Antibody Fv design against an HPr family phosphocarrier protein

The target was an HPr family phosphocarrier protein from Thermoprotei.

Target sequence: MTVEASFKILNRLGLHARPAALFVKTCRKFKSKIVIFKGDRMADAKNILQVLALDVNQGDEIKVVIEGEDEKEAYMEIENLIKKVLPEVDRG

Starting Fv sequence: VH: QVQLVQSGAEVKKPGASVKVSCKASGYTSANYIYGWFRQAPGQGLEWIGDILPAADITNYNEIFKGKATMTADTSTNTAYMELSSLRSEDTAVYYCSRVISGPFPDYWGQGTLVTVSS VL: DIQMTQRPDSLSASVGDRVTMSCKSSQSLSFGNDKIIMITWYQQKPGQPPKLLIYWASKLASGVPDRFSGSGSGTDFTFTISSLQPEDIATYYCQNSIGGVYTFGQGTKVEIK

Predicted structure:
Amino acid sequence: MTVEASFKILNRLGLHARPAALFVKTCRKFKSKIVIFKGDRMADAKNILQVLALDVNQGDEIKVVIEGEDEKEAYMEIENLIKKVLPEVDRG
Amino acid sequence: QVQLVQSGAEVKKPGASVKVSCKASGYTSANYIYGWFRQAPGQGLEWIGDILPAADITNYNEIFKGKATMTADTSTNTAYMELSSLRSEDTAVYYCSRVISGPFPDYWGQGTLVTVSS
Amino acid sequence: DIQMTQRPDSLSASVGDRVTMSCKSSQSLSFGNDKIIMITWYQQKPGQPPKLLIYWASKLASGVPDRFSGSGSGTDFTFTISSLQPEDIATYYCQNSIGGVYTFGQGTKVEIK
């Protein structure tokens, strides 16, 4: 099966610097394939180089696509990270 | 439009090193990944590695670790790839490329022929 | 790493012919219920670098004539030139980059009869 969801990025640095590292580290915990989209551009969520190159900034919308046996668990943790953890820890 | 201009052809002896440059123009963002590839005479394309200049982060094909060293200079929009301990089987055209998130190479340099012969 | 196998190794056709070639991957390149298909096609003319033609299996790159097309899903992919032109003499490569590793097929050489 596949989980797809869109998120507005709320934290100040978006997916750059330490927020990007935390995002990638979180995604690497899961066996599922995880990709993120900014428009027509895509990154492997487990690859810090690709995530940084996507240039996700505060206010951007990303689509997350998750496919694998632990996809539901991955979705729940990614949702919590984007909606709660990153906005709380990244004041800029 | 984006252009990638590489340094000129090189002829080297076995055991030497070579450093190929790739100068980007037509854009100012360092957020794009640059890839390095090679193509031996009459052969297909082989990936060497990629680099994100903005963060100086590199990712190498395992078979090129210890052989290739990639760097970049964001002030001059130039990427570099150095090959060490050259052997005759390293004779190839070496390409730099922009890798757009997606991910795939979308713009390629003109290539740099490196010939390794005694 | 995902192996990419192209067929045929070479072909000859006349101007105006429909030309078709295939690329087979050792693992699925489809993702998200086939919404994302991670295969790219390049044209390489002698003495020139590769030129991007098609990405994500079927999306035509900017400035590329619409006689070029791609299709397929899973492990089986097809590249088509609907009406071969003299300037289409080249070697064509399929490529994937799943897992951050860039792998190319061995190429299909297209010649004019």

None of these binders was made or assayed; all structures and binding effects were computed.

1. The replacements H:L52F, L:F31K and L:K35N (H: and L: mark the binder's heavy and light chains, each numbered sequentially) were predicted to impair binding severely. In the starting Fv, H:L52 lay against target L49 and L52, L:F31 covered target K33, V35, V65 and E67, and L:K35 formed a salt bridge with target E4. The variant could not be placed reliably, so its contacts were unknown. Putting a charge over two valines while removing an ion pair may have contributed. The starting Fv remained the parent sequence.

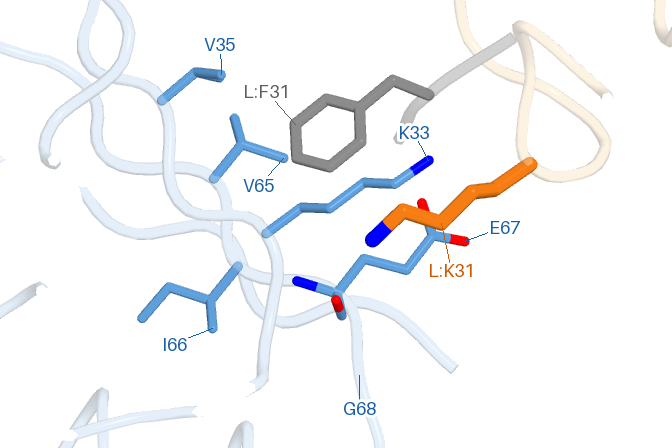
L:F31K laid onto the parent's pose, with the old side chain gray, the new one orange, and target residues including K33, V35, V65 and E67 blue. Each close-up shows one of several predicted models, with close polar atoms joined by dashes; only those that persist from model to model count as bonds in the text.

2. Together, H:N59L, H:S101I and L:F31M were predicted to be harmless but no help. H:L59 packed against target L49, which the asparagine had only grazed, and H:I101 reached beyond target R41 to M42, Q50 and A53. L:M31 kept the phenylalanine's partners except target E67. Gains and losses may have cancelled, and the design was not kept.

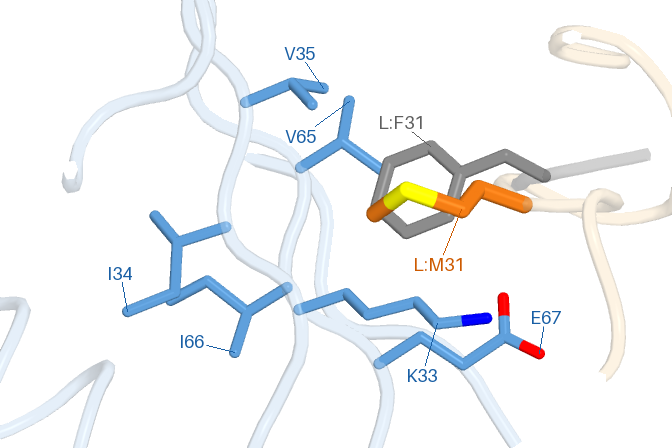
L:F31M beside target K33, V35, V65 and E67.

3. H:I57W with L:W56P was predicted to leave binding about the same. The binder shifted, and H:W57 met target A21, V24, R28 and I48 in place of L49. L:P56 kept target M42 but lacked the tryptophan's contacts with target F37 and D40, and the backbone hydrogen bond from H:G102 to target M42 disappeared. One set of contacts seemed to substitute for another, and the parent sequence stood.

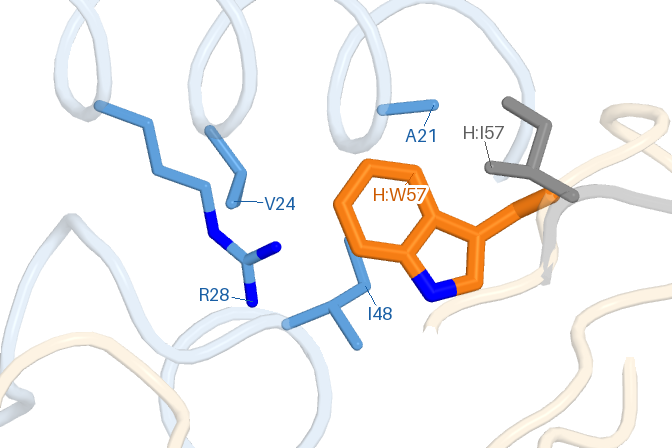
H:I57W near target A21, V24, R28 and I48, with the old binder laid onto the new pose.

4. The design carrying H:I57L and H:S101Q was predicted to be neutral. The pose moved here too, with H:L57 exchanging target L49 for A21 and I48. H:Q101 found no lasting partner where serine had touched target R41, and H:G102 lost its bond to target M42. A new hydrogen bond from H:N59 to target R28 may have partly compensated. Neither replacement was retained.

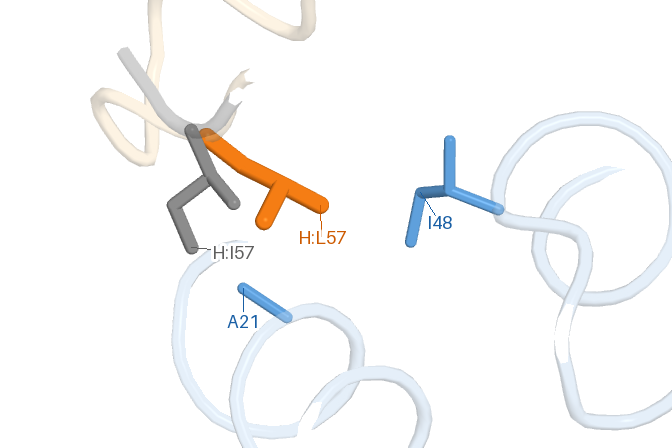
H:I57L near target A21 and I48, with the old binder laid onto the new pose.

5. H:I33Y and H:L52K were predicted to diminish binding. Both positions kept their neighbours: target L49, Q50 and A53 for H:Y33, and target L49 and L52 for H:K52. The contacts alone therefore did not explain the loss. This largely nonpolar helical surface may have been a poor setting for lysine's charge or tyrosine's bulk and hydroxyl. The design was dropped.

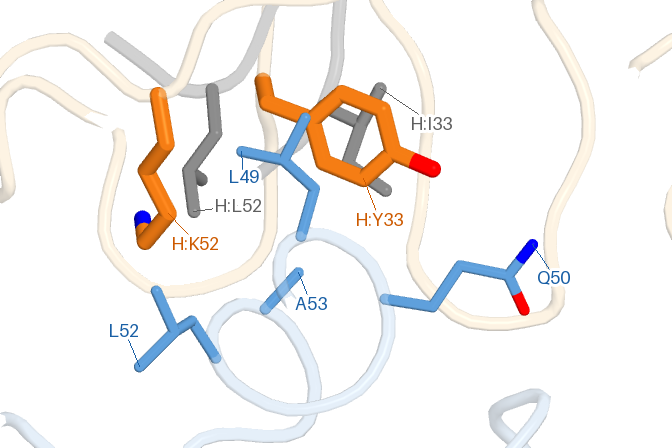
H:I33Y and H:L52K with target L49, Q50, L52 and A53.

6. Combining H:N31G, H:I57L and L:G32K was predicted to be harmful. H:G31 stayed at the fringe, H:L57 touched target I48 as well as L49, and L:K32 made a backbone hydrogen bond to target E67, which glycine had only brushed. These contacts gave no clear reason for the decline, although losing a flexible glycine could have strained the first light-chain loop. The parent sequence was unchanged.

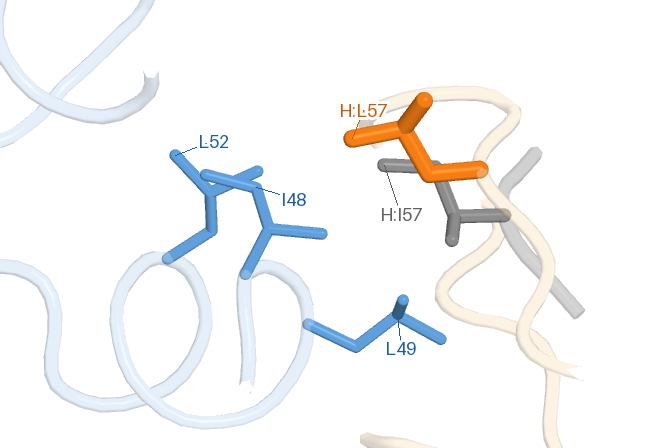
H:I57L with target I48, L49 and L52.

7. H:D50Y, H:L52I and L:I36V were predicted to diminish binding greatly, and no dependable complex emerged. In the parent sequence, H:D50 skirted target L49, H:L52 rested on target L49 and L52, and L:I36 sat against target F37, M42 and V65. Added bulk, altered branching or a shorter side chain could each have spoiled the fit, but their effects could not be separated. All were discarded.

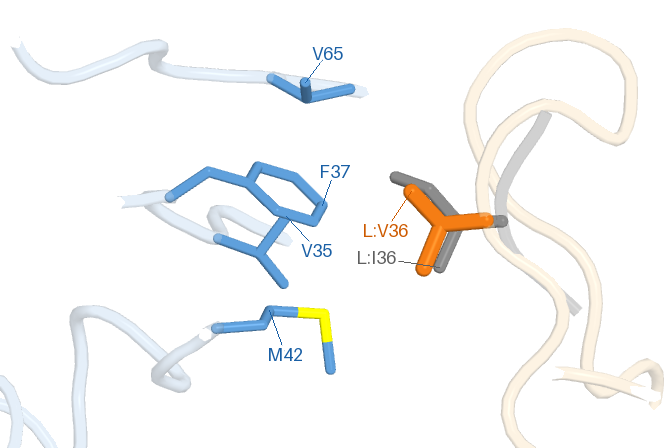
L:I36V laid onto the parent's pose, with target V35, F37, M42 and V65.

8. H:Y34L and H:S101Q were predicted to improve binding. Where serine had met only target R41, H:Q101 also lay against target A53 and L54 and formed a main-chain hydrogen bond with the backbone of target M42. H:I100 gained contact with target R41. Neither H:Y34 nor H:L34 steadily touched the target, yet the same glutamine had found no partner in design 4, so the leucine may have helped indirectly to position the loop. This design became the parent sequence.

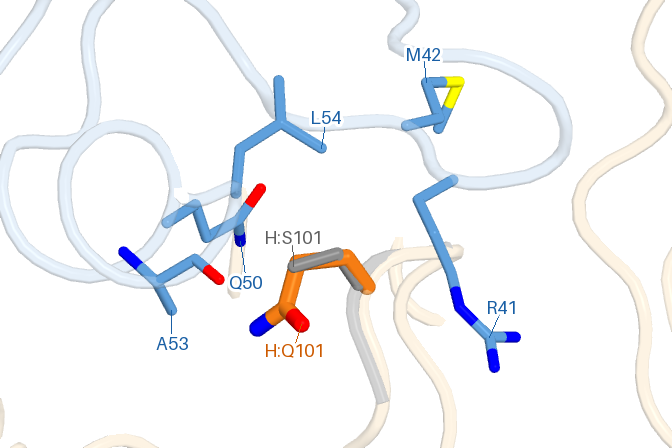
H:S101Q among target R41, M42, Q50, A53 and L54.

9. The pair H:L52R and H:G102Y was predicted to be very harmful. No trustworthy pose was obtained. Arginine would have brought a charge to target L49 and L52, where leucine had packed, and tyrosine replaced a glycine whose backbone bonded to target M42. Either could have contributed, though H:L52 had also been replaced in several earlier setbacks. Neither was carried forward.

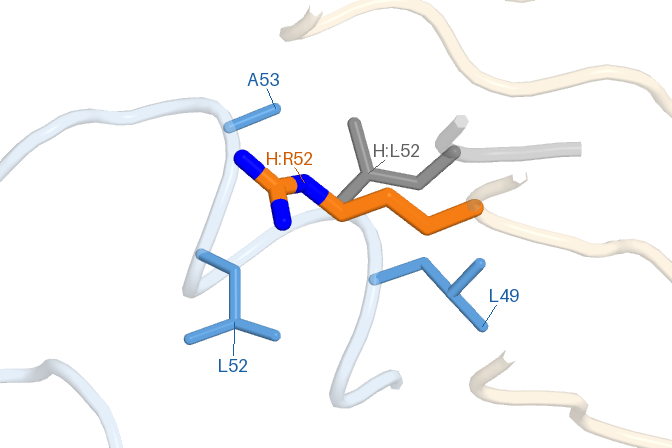
H:L52R with target L49, L52 and A53.

10. H:G102R with L:I98W was predicted to boost binding. H:R102 traded glycine's backbone bond to target M42 for a salt bridge with target D40. L:W98 reached target K33 and V35, whereas isoleucine had made no stable contact; a broad indole ring can cover both a valine and the aliphatic stem of a lysine. Together these gains apparently outweighed the lost contacts of H:I100 with target R41 and H:Q101 with target L54. Both replacements entered the parent sequence.

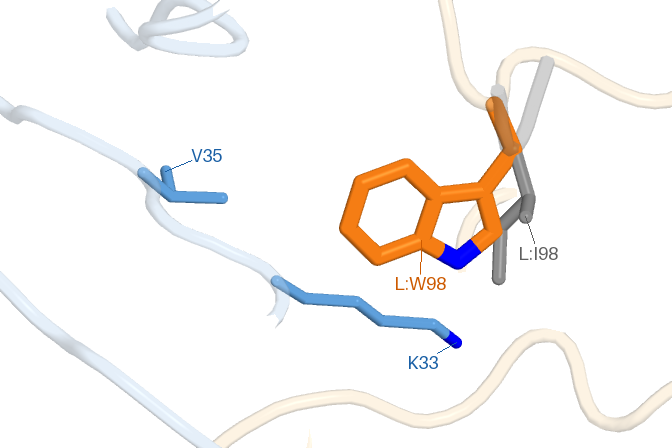
L:I98W with target K33 and V35.

11. H:L52A and L:N33R were predicted to impair binding sharply. Leucine had spanned target L49, L52 and A53, but H:A52 reached only target L49. L:R33 packed against target T2 and E4 and made a backbone hydrogen bond to the latter, where asparagine had merely skimmed target T2. Since the arginine added contacts, reduced coverage of the helix seemed the likelier cause. The design was set aside.

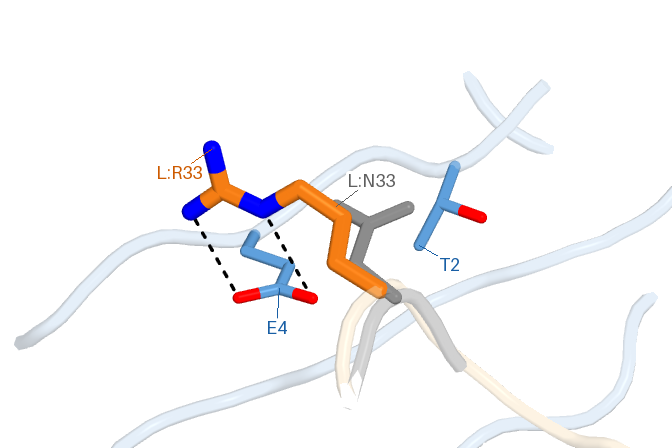
L:N33R with target T2 and E4.

12. The design with L:F31L and L:D34R was predicted to be harmful. L:L31 held target V35, V65 and E67 but lost target K33. Neither L:D34 nor L:R34 had a persistent partner, so any effect of the charge reversal was presumably indirect, through loop shape or longer-range electrostatics. The parent sequence was kept.

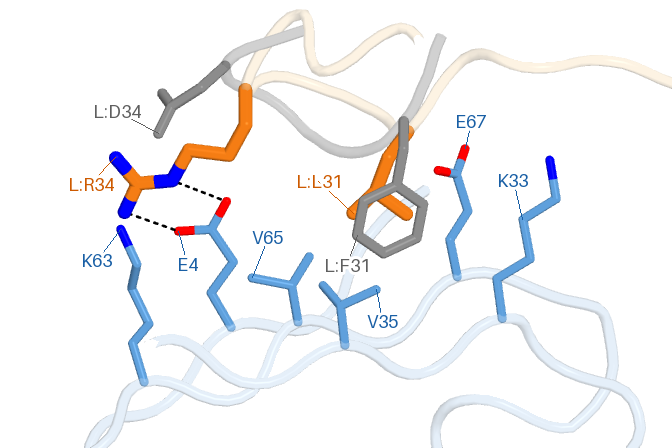
L:F31L and L:D34R with target E4, K33, V35, K63, V65 and E67.

13. L:D34Y and L:G99V were predicted to diminish binding. Unlike the aspartate, L:Y34 engaged the target, lying against its F37 and K63 and hydrogen-bonding to the lysine. L:V99 just reached target D44, while glycine had brushed target D44 and N47. The added contacts did not account for the loss; the aspartate or the glycine may have supported a useful loop conformation. Neither replacement was adopted.

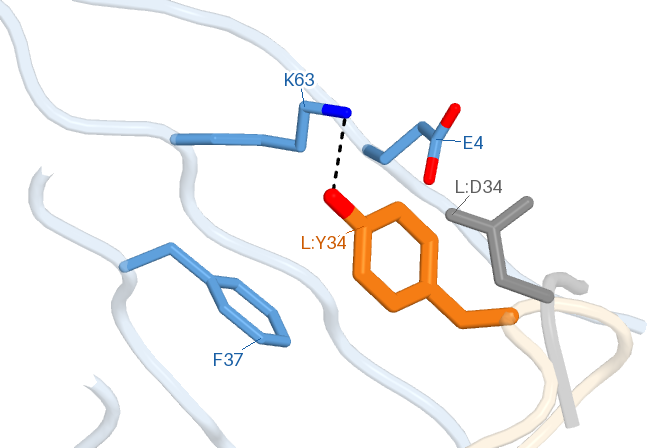
L:D34Y with target E4, F37 and K63.

14. Together, H:A54R, H:I100S and L:F31L were predicted to be helpful. H:R54 hydrogen-bonded to the backbone of target L52, where alanine had lacked a partner, while H:S100, like the isoleucine, made no regular contact. L:L31 kept all the phenylalanine's partners this time, casting some suspicion on L:D34R in design 12. H:Q101 lost its packing against target A53 but gained a hydrogen bond to target R41, and the L:G99 backbone bonded to target N47. The extra polar links may explain the gain, though no single replacement could be credited. All three passed into the parent sequence.

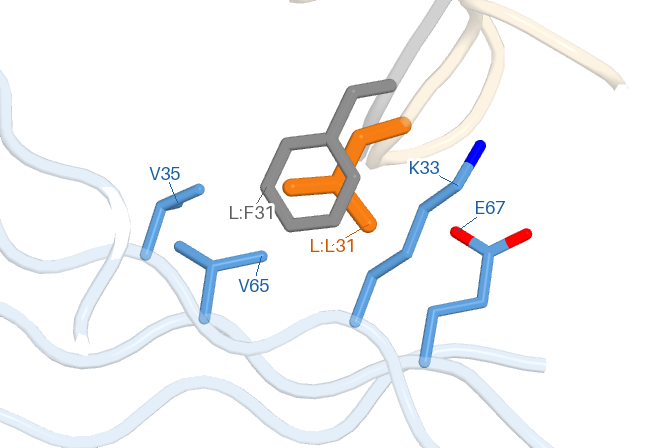
L:F31L with target K33, V35, V65 and E67.

15. L:N33A and L:G99D were predicted to make little difference. L:A33 stayed at the edge of target T2 and E67. L:D99 kept the backbone bond to target D44, lost that to target N47, and placed its negative charge near target D44. The salt bridge from H:R102 to target D40 also vanished. The contacts did not explain why so little changed overall, and the parent sequence stayed.

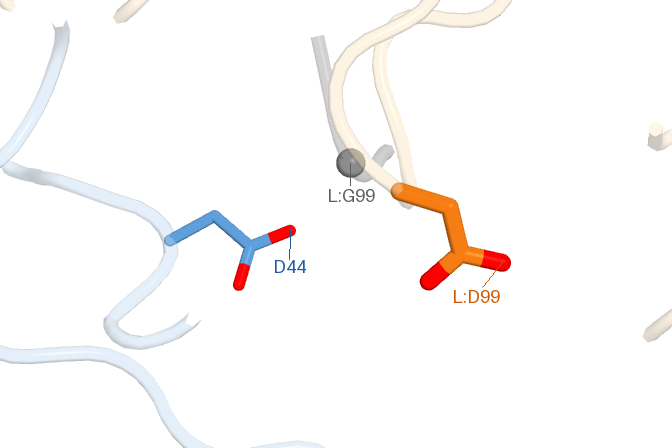
L:G99D with target D44.

16. H:A30K, H:T58A and L:N33A were predicted to be harmless, without benefit. Neither H:A30 nor H:K30 engaged the target, and the two new alanines gave up only glancing contacts, with target L49 and T2 respectively. H:R102 again lost its salt bridge and L:G99 its bond to target N47, suggesting that neither link was essential. The design was not taken forward.

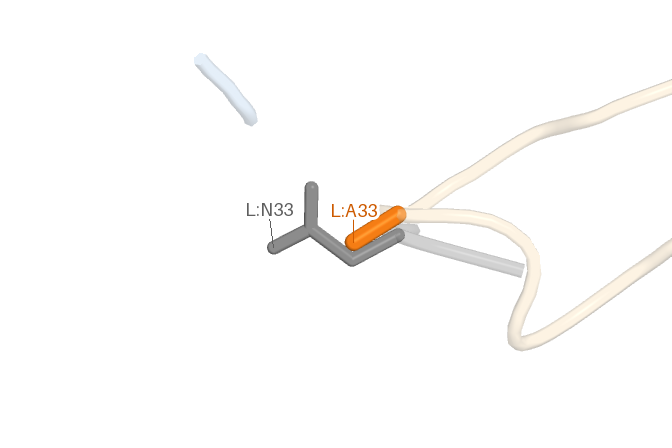
L:N33A, with no target residue near enough to be drawn.

17. With H:N31G and H:I57L, binding was predicted to stay much the same. H:G31 grazed target A53 as asparagine had, and H:L57 preserved the nonpolar contact with target L49. This pointed to L:G32K as the likely liability in design 6, although the parent sequence had changed in between. Neither replacement was kept.

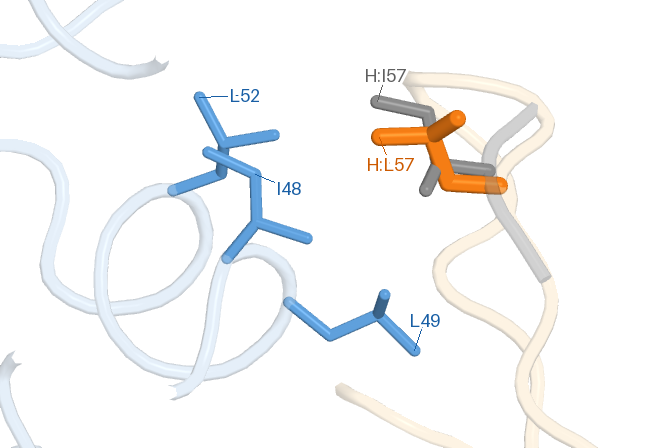
H:I57L beside target I48, L49 and L52.

18. H:I57L with L:N33A was predicted to be neutral. Leucine again stood in for isoleucine against target L49, and L:A33 lost the faint contacts with target T2 and E67. H:R102 gained packing against target D40, while L:G99 lost its bond to target N47. Both replaced positions seemed tolerant of modest changes, and the parent sequence was retained.

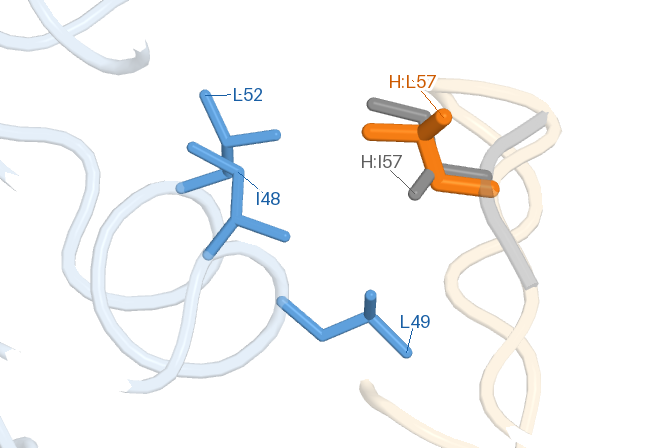
H:I57L shown with target I48, L49 and L52.

Design 14 was the best overall and was predicted to bind far better than the starting Fv. It carried H:Y34L, H:A54R, H:I100S, H:S101Q, H:G102R, L:F31L and L:I98W.

Final sequence: VH: QVQLVQSGAEVKKPGASVKVSCKASGYTSANYILGWFRQAPGQGLEWIGDILPRADITNYNEIFKGKATMTADTSTNTAYMELSSLRSEDTAVYYCSRVSQRPFPDYWGQGTLVTVSS VL: DIQMTQRPDSLSASVGDRVTMSCKSSQSLSLGNDKIIMITWYQQKPGQPPKLLIYWASKLASGVPDRFSGSGSGTDFTFTISSLQPEDIATYYCQNSWGGVYTFGQGTKVEIK

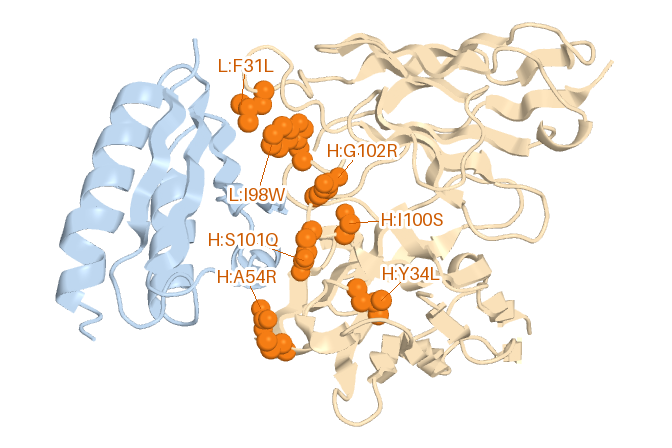
The whole final complex, with the target pale blue, the binder pale orange, and side chains that differ from the start as orange spheres.

The predictions favored a binder that covered two largely nonpolar surfaces. On the target helix bearing L49, L52 and A53, the aliphatic side chains of H:I33, H:L52 and H:I57 supplied the cover. Leucine appeared especially important at H:L52: every design that put phenylalanine, lysine, isoleucine, arginine or alanine there fared worse, although each also carried other replacements. H:I57 was more forgiving and accepted leucine.

On the target strands bearing K33, V35, F37, M42 and V65, the predictions favored hydrophobic side chains at L:L31 (where phenylalanine also served), L:I36, L:M38 and L:W56, extended by the large aromatic L:W98. Long polar side chains surrounded these patches: H:Q101 at target R41, M42 and A53, H:R54 at the backbone of target L52, L:K35 at target E4, and H:R102 at target D40, though that last salt bridge seemed dispensable.

The results argued against replacing H:L52 and, more tentatively, against a charge at L:L31, a lysine in place of L:G32, or a large residue in place of L:D34. Extra contacts alone did not ensure better predicted binding; the favored designs added them while preserving the nonpolar cover of both helix and strands.